The target was the HicB-like antitoxin of toxin-antitoxin system domain-containing protein from Ligilactobacillus.

Target sequence: MEETFVAYPIVITPEKNNEYYQYLVFLPDFGTYCQANSIIEALRVAVKFIRDYALTNELPPMKLELPHSIGEQLVTFVNLEMSN

Starting binder: NELDELLPGIPGTDKMKRQVIKDIGRDAGEEYLNEKYPGLNIKVESVKVIKARKDKDNPNIVVVEATVVARGEEYDLEASFNFSTYELAAREL

Predicted structure:
């Protein structure tokens, strides 16, 4: 089996005064949000989403371009090894 | 900057980077304690980071020595997070 490495940006936004989660995790290439209670969890849930998405969908093209950070947002790539 | 070298894939302020280090200790500690004491739904109440470093053998691993408090008890832990696999681990010191 051939292995593929992909990378996608995520945007982690602190959500002050939220009862249910402390961070909103945006995946711009997927047009979706995830929730997290720590920055570490934010990375892990984003990767899980992408892996699950890839089970039934073609992954979006990689743009390798980070969105602009606003305020206390953390903008970073998550990197995944994907099996073909 | 030591924080930049420790967390090269995490852009942002020193405050954010210190929070990431603290989150490694908290999240790995919670996972460890709930594995050790299943069924209690343990939450870490506080974290004191003692030190953080890259793993000697794997540059993707950040190791955090921390004291966590859960259910009123202190635990001295060595916690880690792998930025390549996104895996948490901990052991009691």

Every structure and binding effect described here was inferred by computation, and none was observed in an experiment.

## Candidate 1

We began with Gln19→Tyr and Asp23→Trp in the binder's second helix. Gln19 had grazed target Tyr23, while Asp23 had rested against target Ser38 and Ile40 and hydrogen-bonded to the backbone of Ile39. The candidate scored far below the starting design. The model could not place it reliably, so we could only suspect that tryptophan fitted poorly where a small hydrogen-bond acceptor had been.

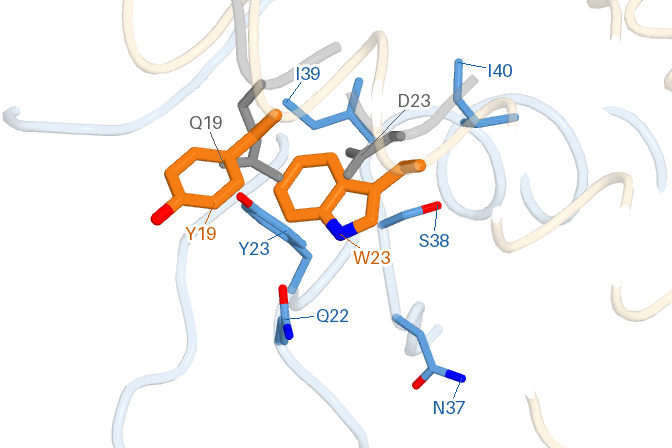
Asp23→Trp and Gln19→Tyr near target Tyr23, Ser38, Ile39 and Ile40, with old side chains gray, new ones orange and target residues blue. These views use one predicted model apiece and draw its polar contacts as dashes; the text goes by what most predictions agree on, which may be fewer bonds.

## Candidate 2

Next came Gly12→Leu in the loop before that helix, and Ile21→Val within the helix. Neither old residue had steadily touched the target. This candidate was predicted to bind more tightly and became the template, the design on which further changes were made. Leu12 met target Leu74, while Val21 made no lasting contact. Binder Leu7 reached target Leu43, binder Ile10 reached target Ser69, and a backbone hydrogen bond to target Thr76 passed from Gly9 to Pro8. The rearranged loop was a plausible cause, although the changes were not separated.

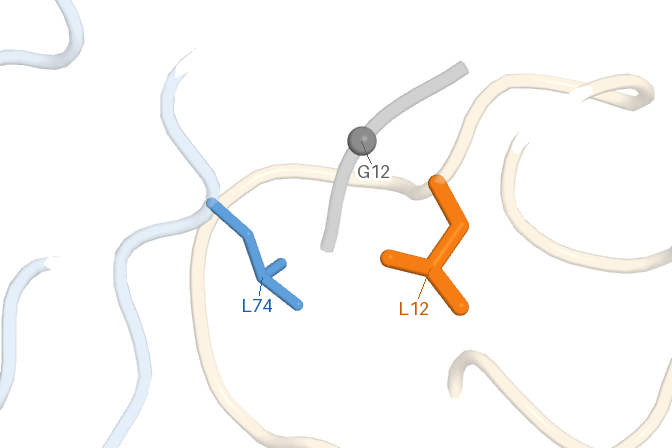
Gly12→Leu beside target Leu74.

## Candidate 3

Pro11→Lys, Val21→Ile and Val63→Ile altered loop, helix and strand positions that lacked steady target contacts. Together they were predicted to be harmless, and the template stayed. None of the new residues engaged the target. The loop lost contacts with target Ser69, Val75 and Thr76, perhaps offset by binder Met16 meeting target Leu74.

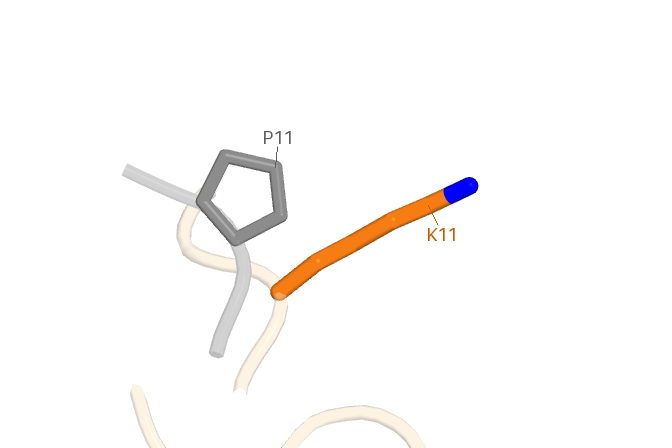
Pro11→Lys, with no target residue close enough to draw.

## Candidate 4

Pro11→Lys returned, now with Leu12→Gly and, in the third strand, Asn82→Asp. Only Leu12 had held a steady contact, with target Leu74. The candidate scored above the template and replaced it.

Lys11 now lay against target Leu66 and formed a backbone-to-backbone hydrogen bond with target Val75, while Gly12 brushed target Ser69 and Gln73. Binder Gly9 recovered its bond to target Thr76, Ile10 met target Leu74, and Lys15 formed a salt bridge with target Glu72. The contacts gained in candidate 2 disappeared, and Asp82 made none. Since Lys11 had not engaged when next to leucine, flexible glycine may have let the loop settle along the target's strand.

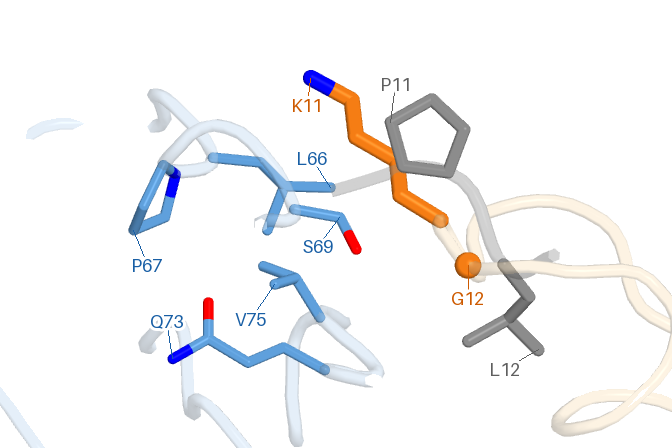
Pro11→Lys and Leu12→Gly near target Leu66, Ser69, Gln73 and Val75, with the old binder laid onto the new pose.

## Candidate 5

We then tried Val20→Ala and Gly29→Ala in the helix, with Ser80→Glu in the third strand. Of these, only Val20 had touched the target, at Ile39. Predicted binding was about the same, so the template stayed. Alanine still reached Ile39, suggesting that a small side chain sufficed at position 20.

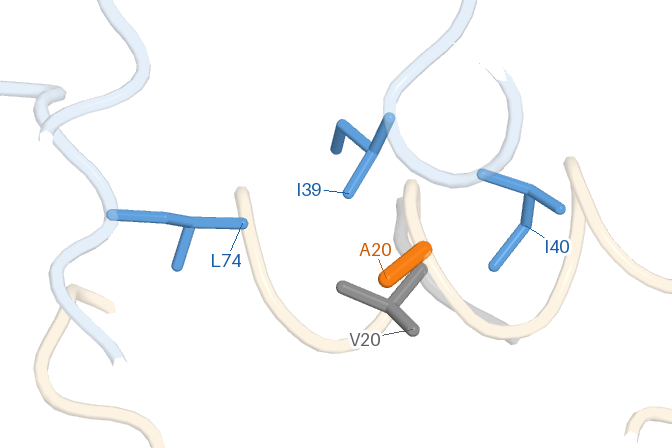
Val20→Ala near target Ile39, Ile40 and Leu74.

## Candidate 6

This candidate combined Gln19→Tyr, Asp27→Met and Phe81→Asp. Gln19 had touched target Ile39, Asp27 had hydrogen-bonded to target Ser38, and Phe81, in the third strand, had covered target Ile40, Leu43 and Arg44. By the model, it was far less likely to bind. No dependable complex emerged. A charge against that greasy patch was a likely problem, but either helix change could have contributed.

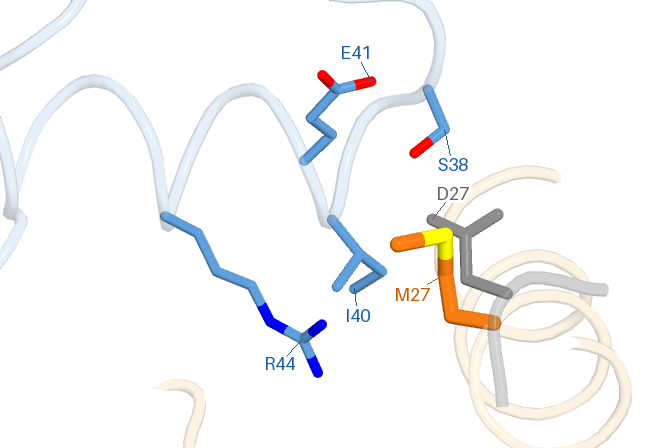
Asp27→Met near target Ser38, Ile40, Glu41 and Arg44.

## Candidate 7

Ile10→Tyr replaced a loop residue lying against target Leu74 and Thr76, and Asp23→Tyr replaced the partner of target Ser38, Ile39 and Ile40. The pair was predicted to be harmful. Tyr10 kept both contacts. Binder Tyr23 touched target Ser38 and Ile39 and hydrogen-bonded to the target's own Tyr23, but the bond to the Ile39 backbone was gone. The new contacts apparently did not make up for that loss.

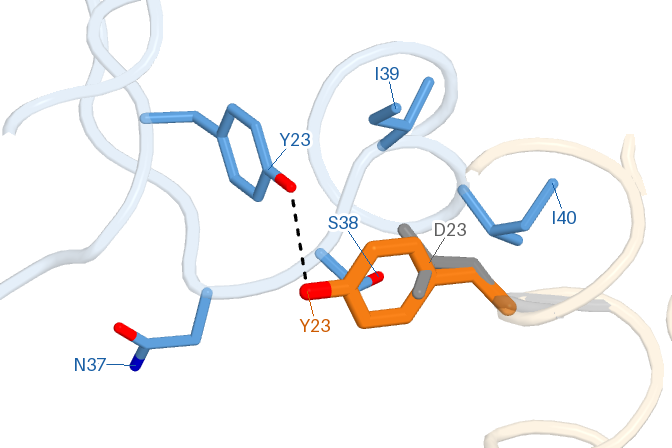
Binder Asp23→Tyr near target Tyr23, Ser38, Ile39 and Ile40.

## Candidate 8

Ile10→Tyr appeared again, with Gly12→Asn and Ile24→Val. Ile10 had contacted target Leu74 and Thr76, Gly12 had skimmed target Ser69 and Gln73, and Ile24 had leaned on target Ile40. The result scored far below the template. Val24 kept its contact, but Tyr10 moved to target Ser69, Asn12 only grazed target Leu74, and the loop lost target Leu66 and its bonds to Val75 and Thr76. Tyr10 had stayed put in candidate 7, so losing glycine seemed the likelier disturbance.

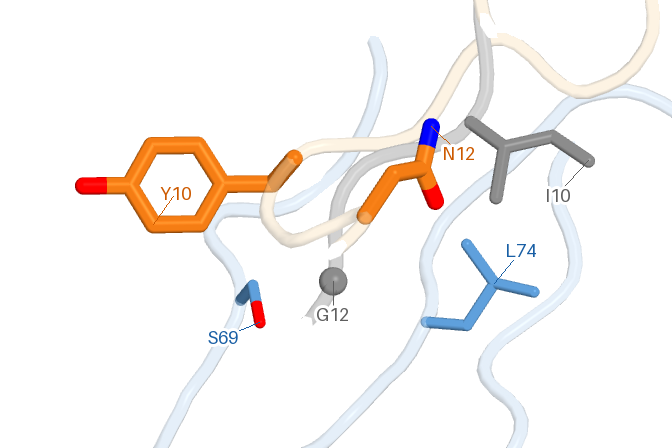
Ile10→Tyr and Gly12→Asn near target Ser69 and Leu74, with the old binder laid onto the new pose.

## Candidate 9

Along the helix came Ile24→Val, Asp27→Leu and Glu31→Asp. The old residues had, respectively, touched target Ile40, hydrogen-bonded to target Ser38 and formed a salt bridge with target Arg44. This candidate was predicted to bind more weakly. Leu27 reached Ile40, but Val24 scarcely did, and both polar links vanished. An added greasy contact probably could not repay those combined losses.

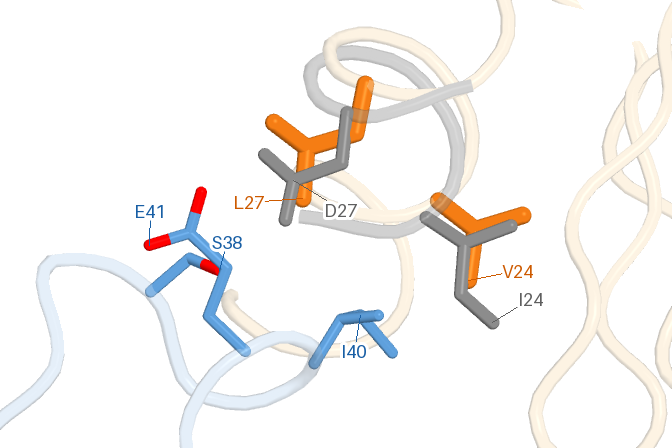
Asp27→Leu and Ile24→Val near target Ser38, Ile40 and Glu41.

## Candidate 10

Here the changes were Lys11→Ile, Asp23→Ile and, in the fourth strand, Leu88→Trp. Lys11 had held target Leu66 and Val75, Asp23 had bonded to the target's Ile39 backbone, and Leu88 had touched target Ile40 and Arg44. The set was predicted to be very harmful. With no trustworthy placement, we could not assign blame, though isoleucine's side chain could not have replaced aspartate's hydrogen bond.

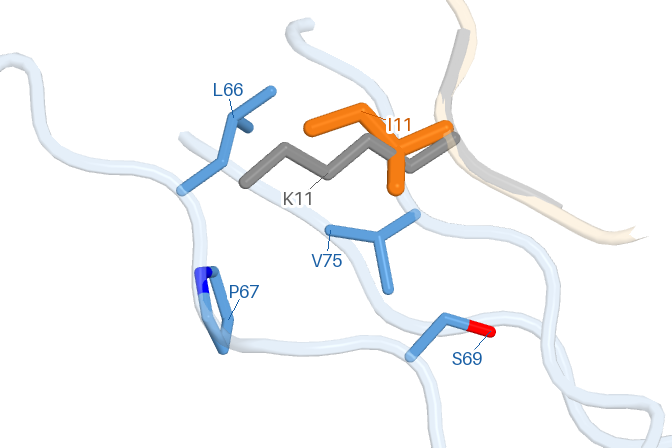
Lys11→Ile near target Leu66, Pro67, Ser69 and Val75.

## Candidate 11

Asp27→Tyr changed the hydrogen-bond partner of target Ser38, and Phe83→Met changed a loop residue resting on target Leu43. The model judged binding far less likely. Tyr27 touched Ser38 without bonding to it, and Met83 made no steady contact. Binder Asp23 also lost target Ser38, and Phe81 lost target Arg44. Loosening polar and hydrophobic contacts together may have explained the large drop.

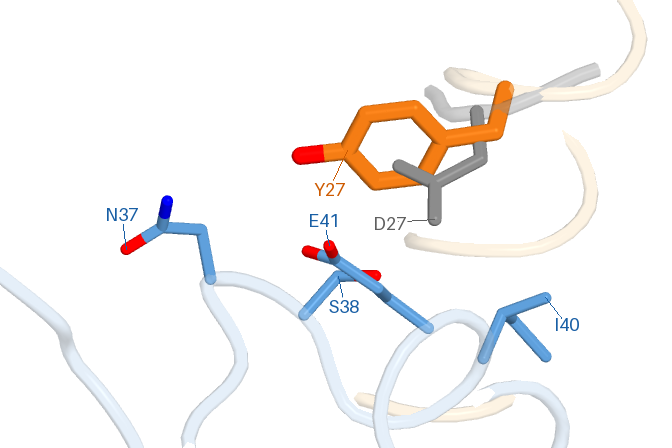
Asp27→Tyr near target Asn37, Ser38, Ile40 and Glu41.

## Candidate 12

Gly29→Ala and Asp82→Asn involved residues with no lasting target contact. The candidate scored about level with the template, which was kept. Neither new residue reached the target, suggesting that candidate 4 had owed its gain to the loop more than to Asp82.

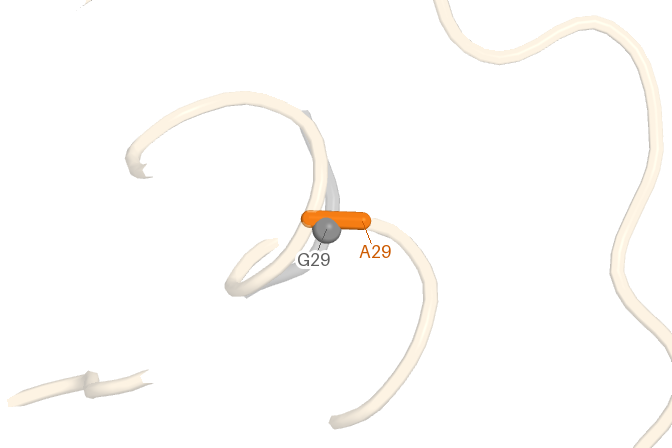
Gly29→Ala, with no target residue near enough to show.

## Candidate 13

Val20→Leu enlarged the residue against target Ile39, while Glu31→Asp shortened the salt-bridge partner of target Arg44. These changes were predicted to be harmless, but were not carried forward. Leu20 touched both Ile39 and Ile40 of the target, whereas Asp31 hardly reached Arg44. Either the effects cancelled or the salt bridge mattered little.

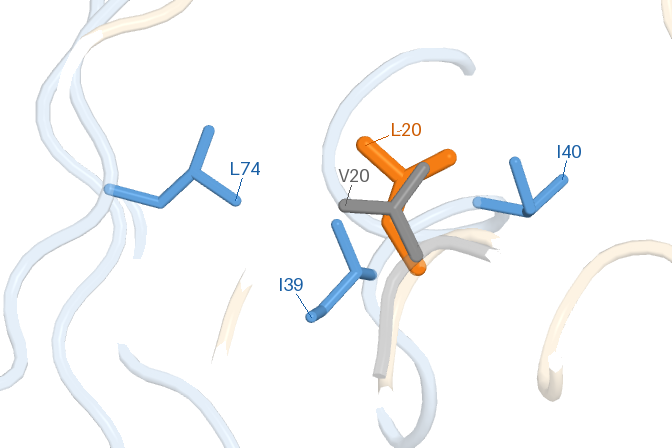
Val20→Leu near target Ile39, Ile40 and Leu74.

## Candidate 14

We next saw Ile10→Trp, Glu31→Arg and Phe81→Tyr. Ile10 had touched target Leu74 and Thr76, Glu31 had paired with target Arg44, and Phe81 had covered target Ile40, Leu43 and Arg44. By the model, binding was about as likely as before, and the template stayed. Trp10 kept its neighbors, added target Ile39 and Leu43, and hydrogen-bonded to Thr76 as binder Gly9 let go. Tyr81 retained Ile40 and Leu43, but binder positions 31, 81 and 88 all lost Arg44. Tryptophan's broader reach may have compensated.

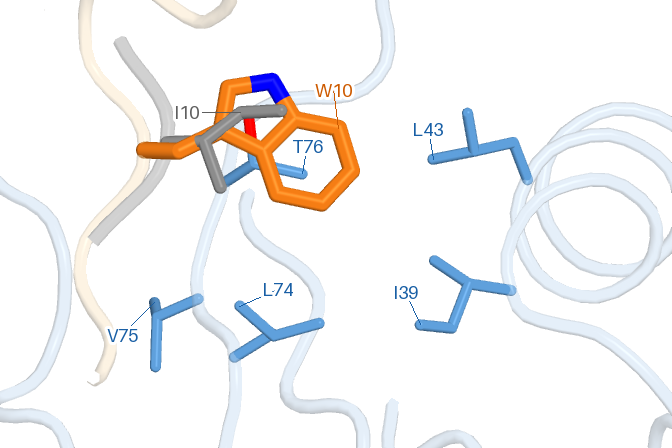
Ile10→Trp near target Ile39, Leu43, Leu74 and Thr76.

## Candidate 15

Gly12→Ser came with Val20→Trp. Gly12 had lightly touched target Ser69 and Gln73, and Val20 had sat against target Ile39. The candidate was predicted to bind much more weakly. Yet Ser12 bonded to the target's Gln73 backbone and touched Leu74, while Trp20 spanned target Ile39, Ile40 and Leu43. Binder Phe81 lost target Arg44 and Phe83 lost target Leu43, so tryptophan may have crowded them aside. Replacing glycine might also have strained the loop.

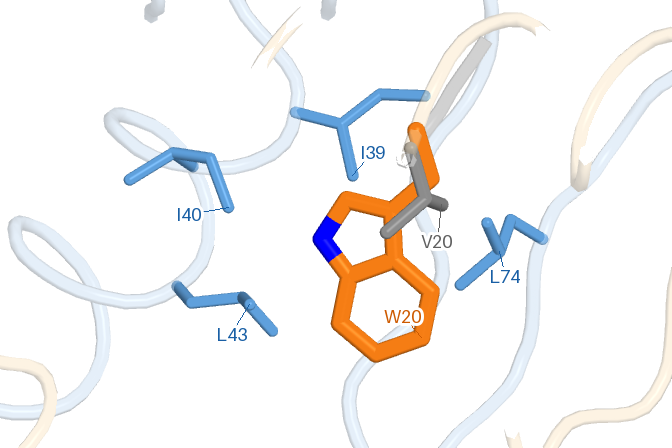
Val20→Trp near target Ile39, Ile40, Leu43 and Leu74.

## Candidate 16

Ile10→Lys, Met16→Val and Phe81→Glu replaced hydrophobic residues. Ile10 had met target Leu74 and Thr76, Met16 target Pro14 and Glu72, and Phe81 target Ile40, Leu43 and Arg44. This combination scored far below the template. The model found no convincing arrangement, plausibly because two charges faced largely nonpolar surfaces, though no single change was isolated.

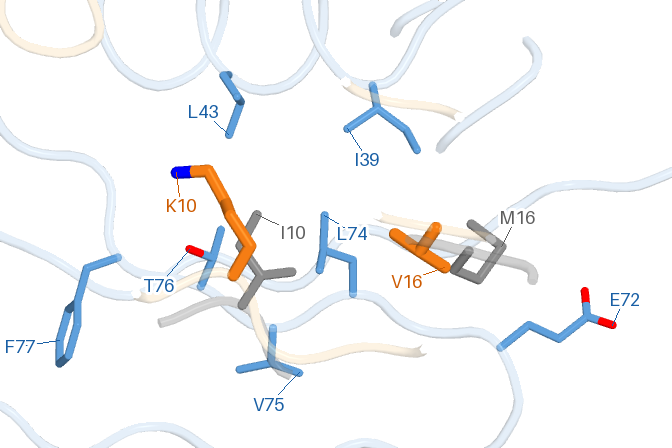
Met16→Val and Ile10→Lys near target Ile39, Leu43, Glu72, Leu74 and Thr76.

## What the predictions favored

Candidate 4 was the best design and scored far above the start. It carried Pro11→Lys, Ile21→Val and Asn82→Asp, with glycine restored at position 12.

Final binder: NELDELLPGIKGTDKMKRQVVKDIGRDAGEEYLNEKYPGLNIKVESVKVIKARKDKDNPNIVVVEATVVARGEEYDLEASFDFSTYELAAREL

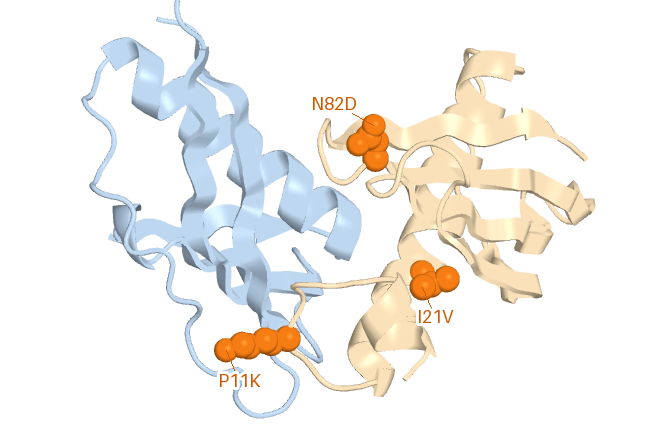
The whole final complex, with the target pale blue, the binder pale orange and side chains differing from the start as orange spheres.

The predictions favored a binder loop whose backbone, at Gly9 and Lys11, bonded to target Thr76 and Val75. That arrangement went best with glycine at 12 and a hydrophobic residue at 10. In the helix, they favored aspartates at 23 and 27, hydrogen-bonding to the target's Ile39 backbone and to Ser38. Nearby, they favored a small or medium nonpolar residue at 20 and kept isoleucine at 24.

The target's Ile40, Leu43 and Val47 patch was best covered by aromatic and aliphatic side chains, supplied by binder Phe81, Phe83, Tyr86 and Leu88. The salt bridge from binder position 31 appeared dispensable.

Because changes came in groups, the warnings remained inferences. The predictions argued against acidic residues at binder position 81, tryptophan at 20, replacing Gly12 beside Lys11, and trading the aspartates at 23 or 27 for bulky or greasy side chains.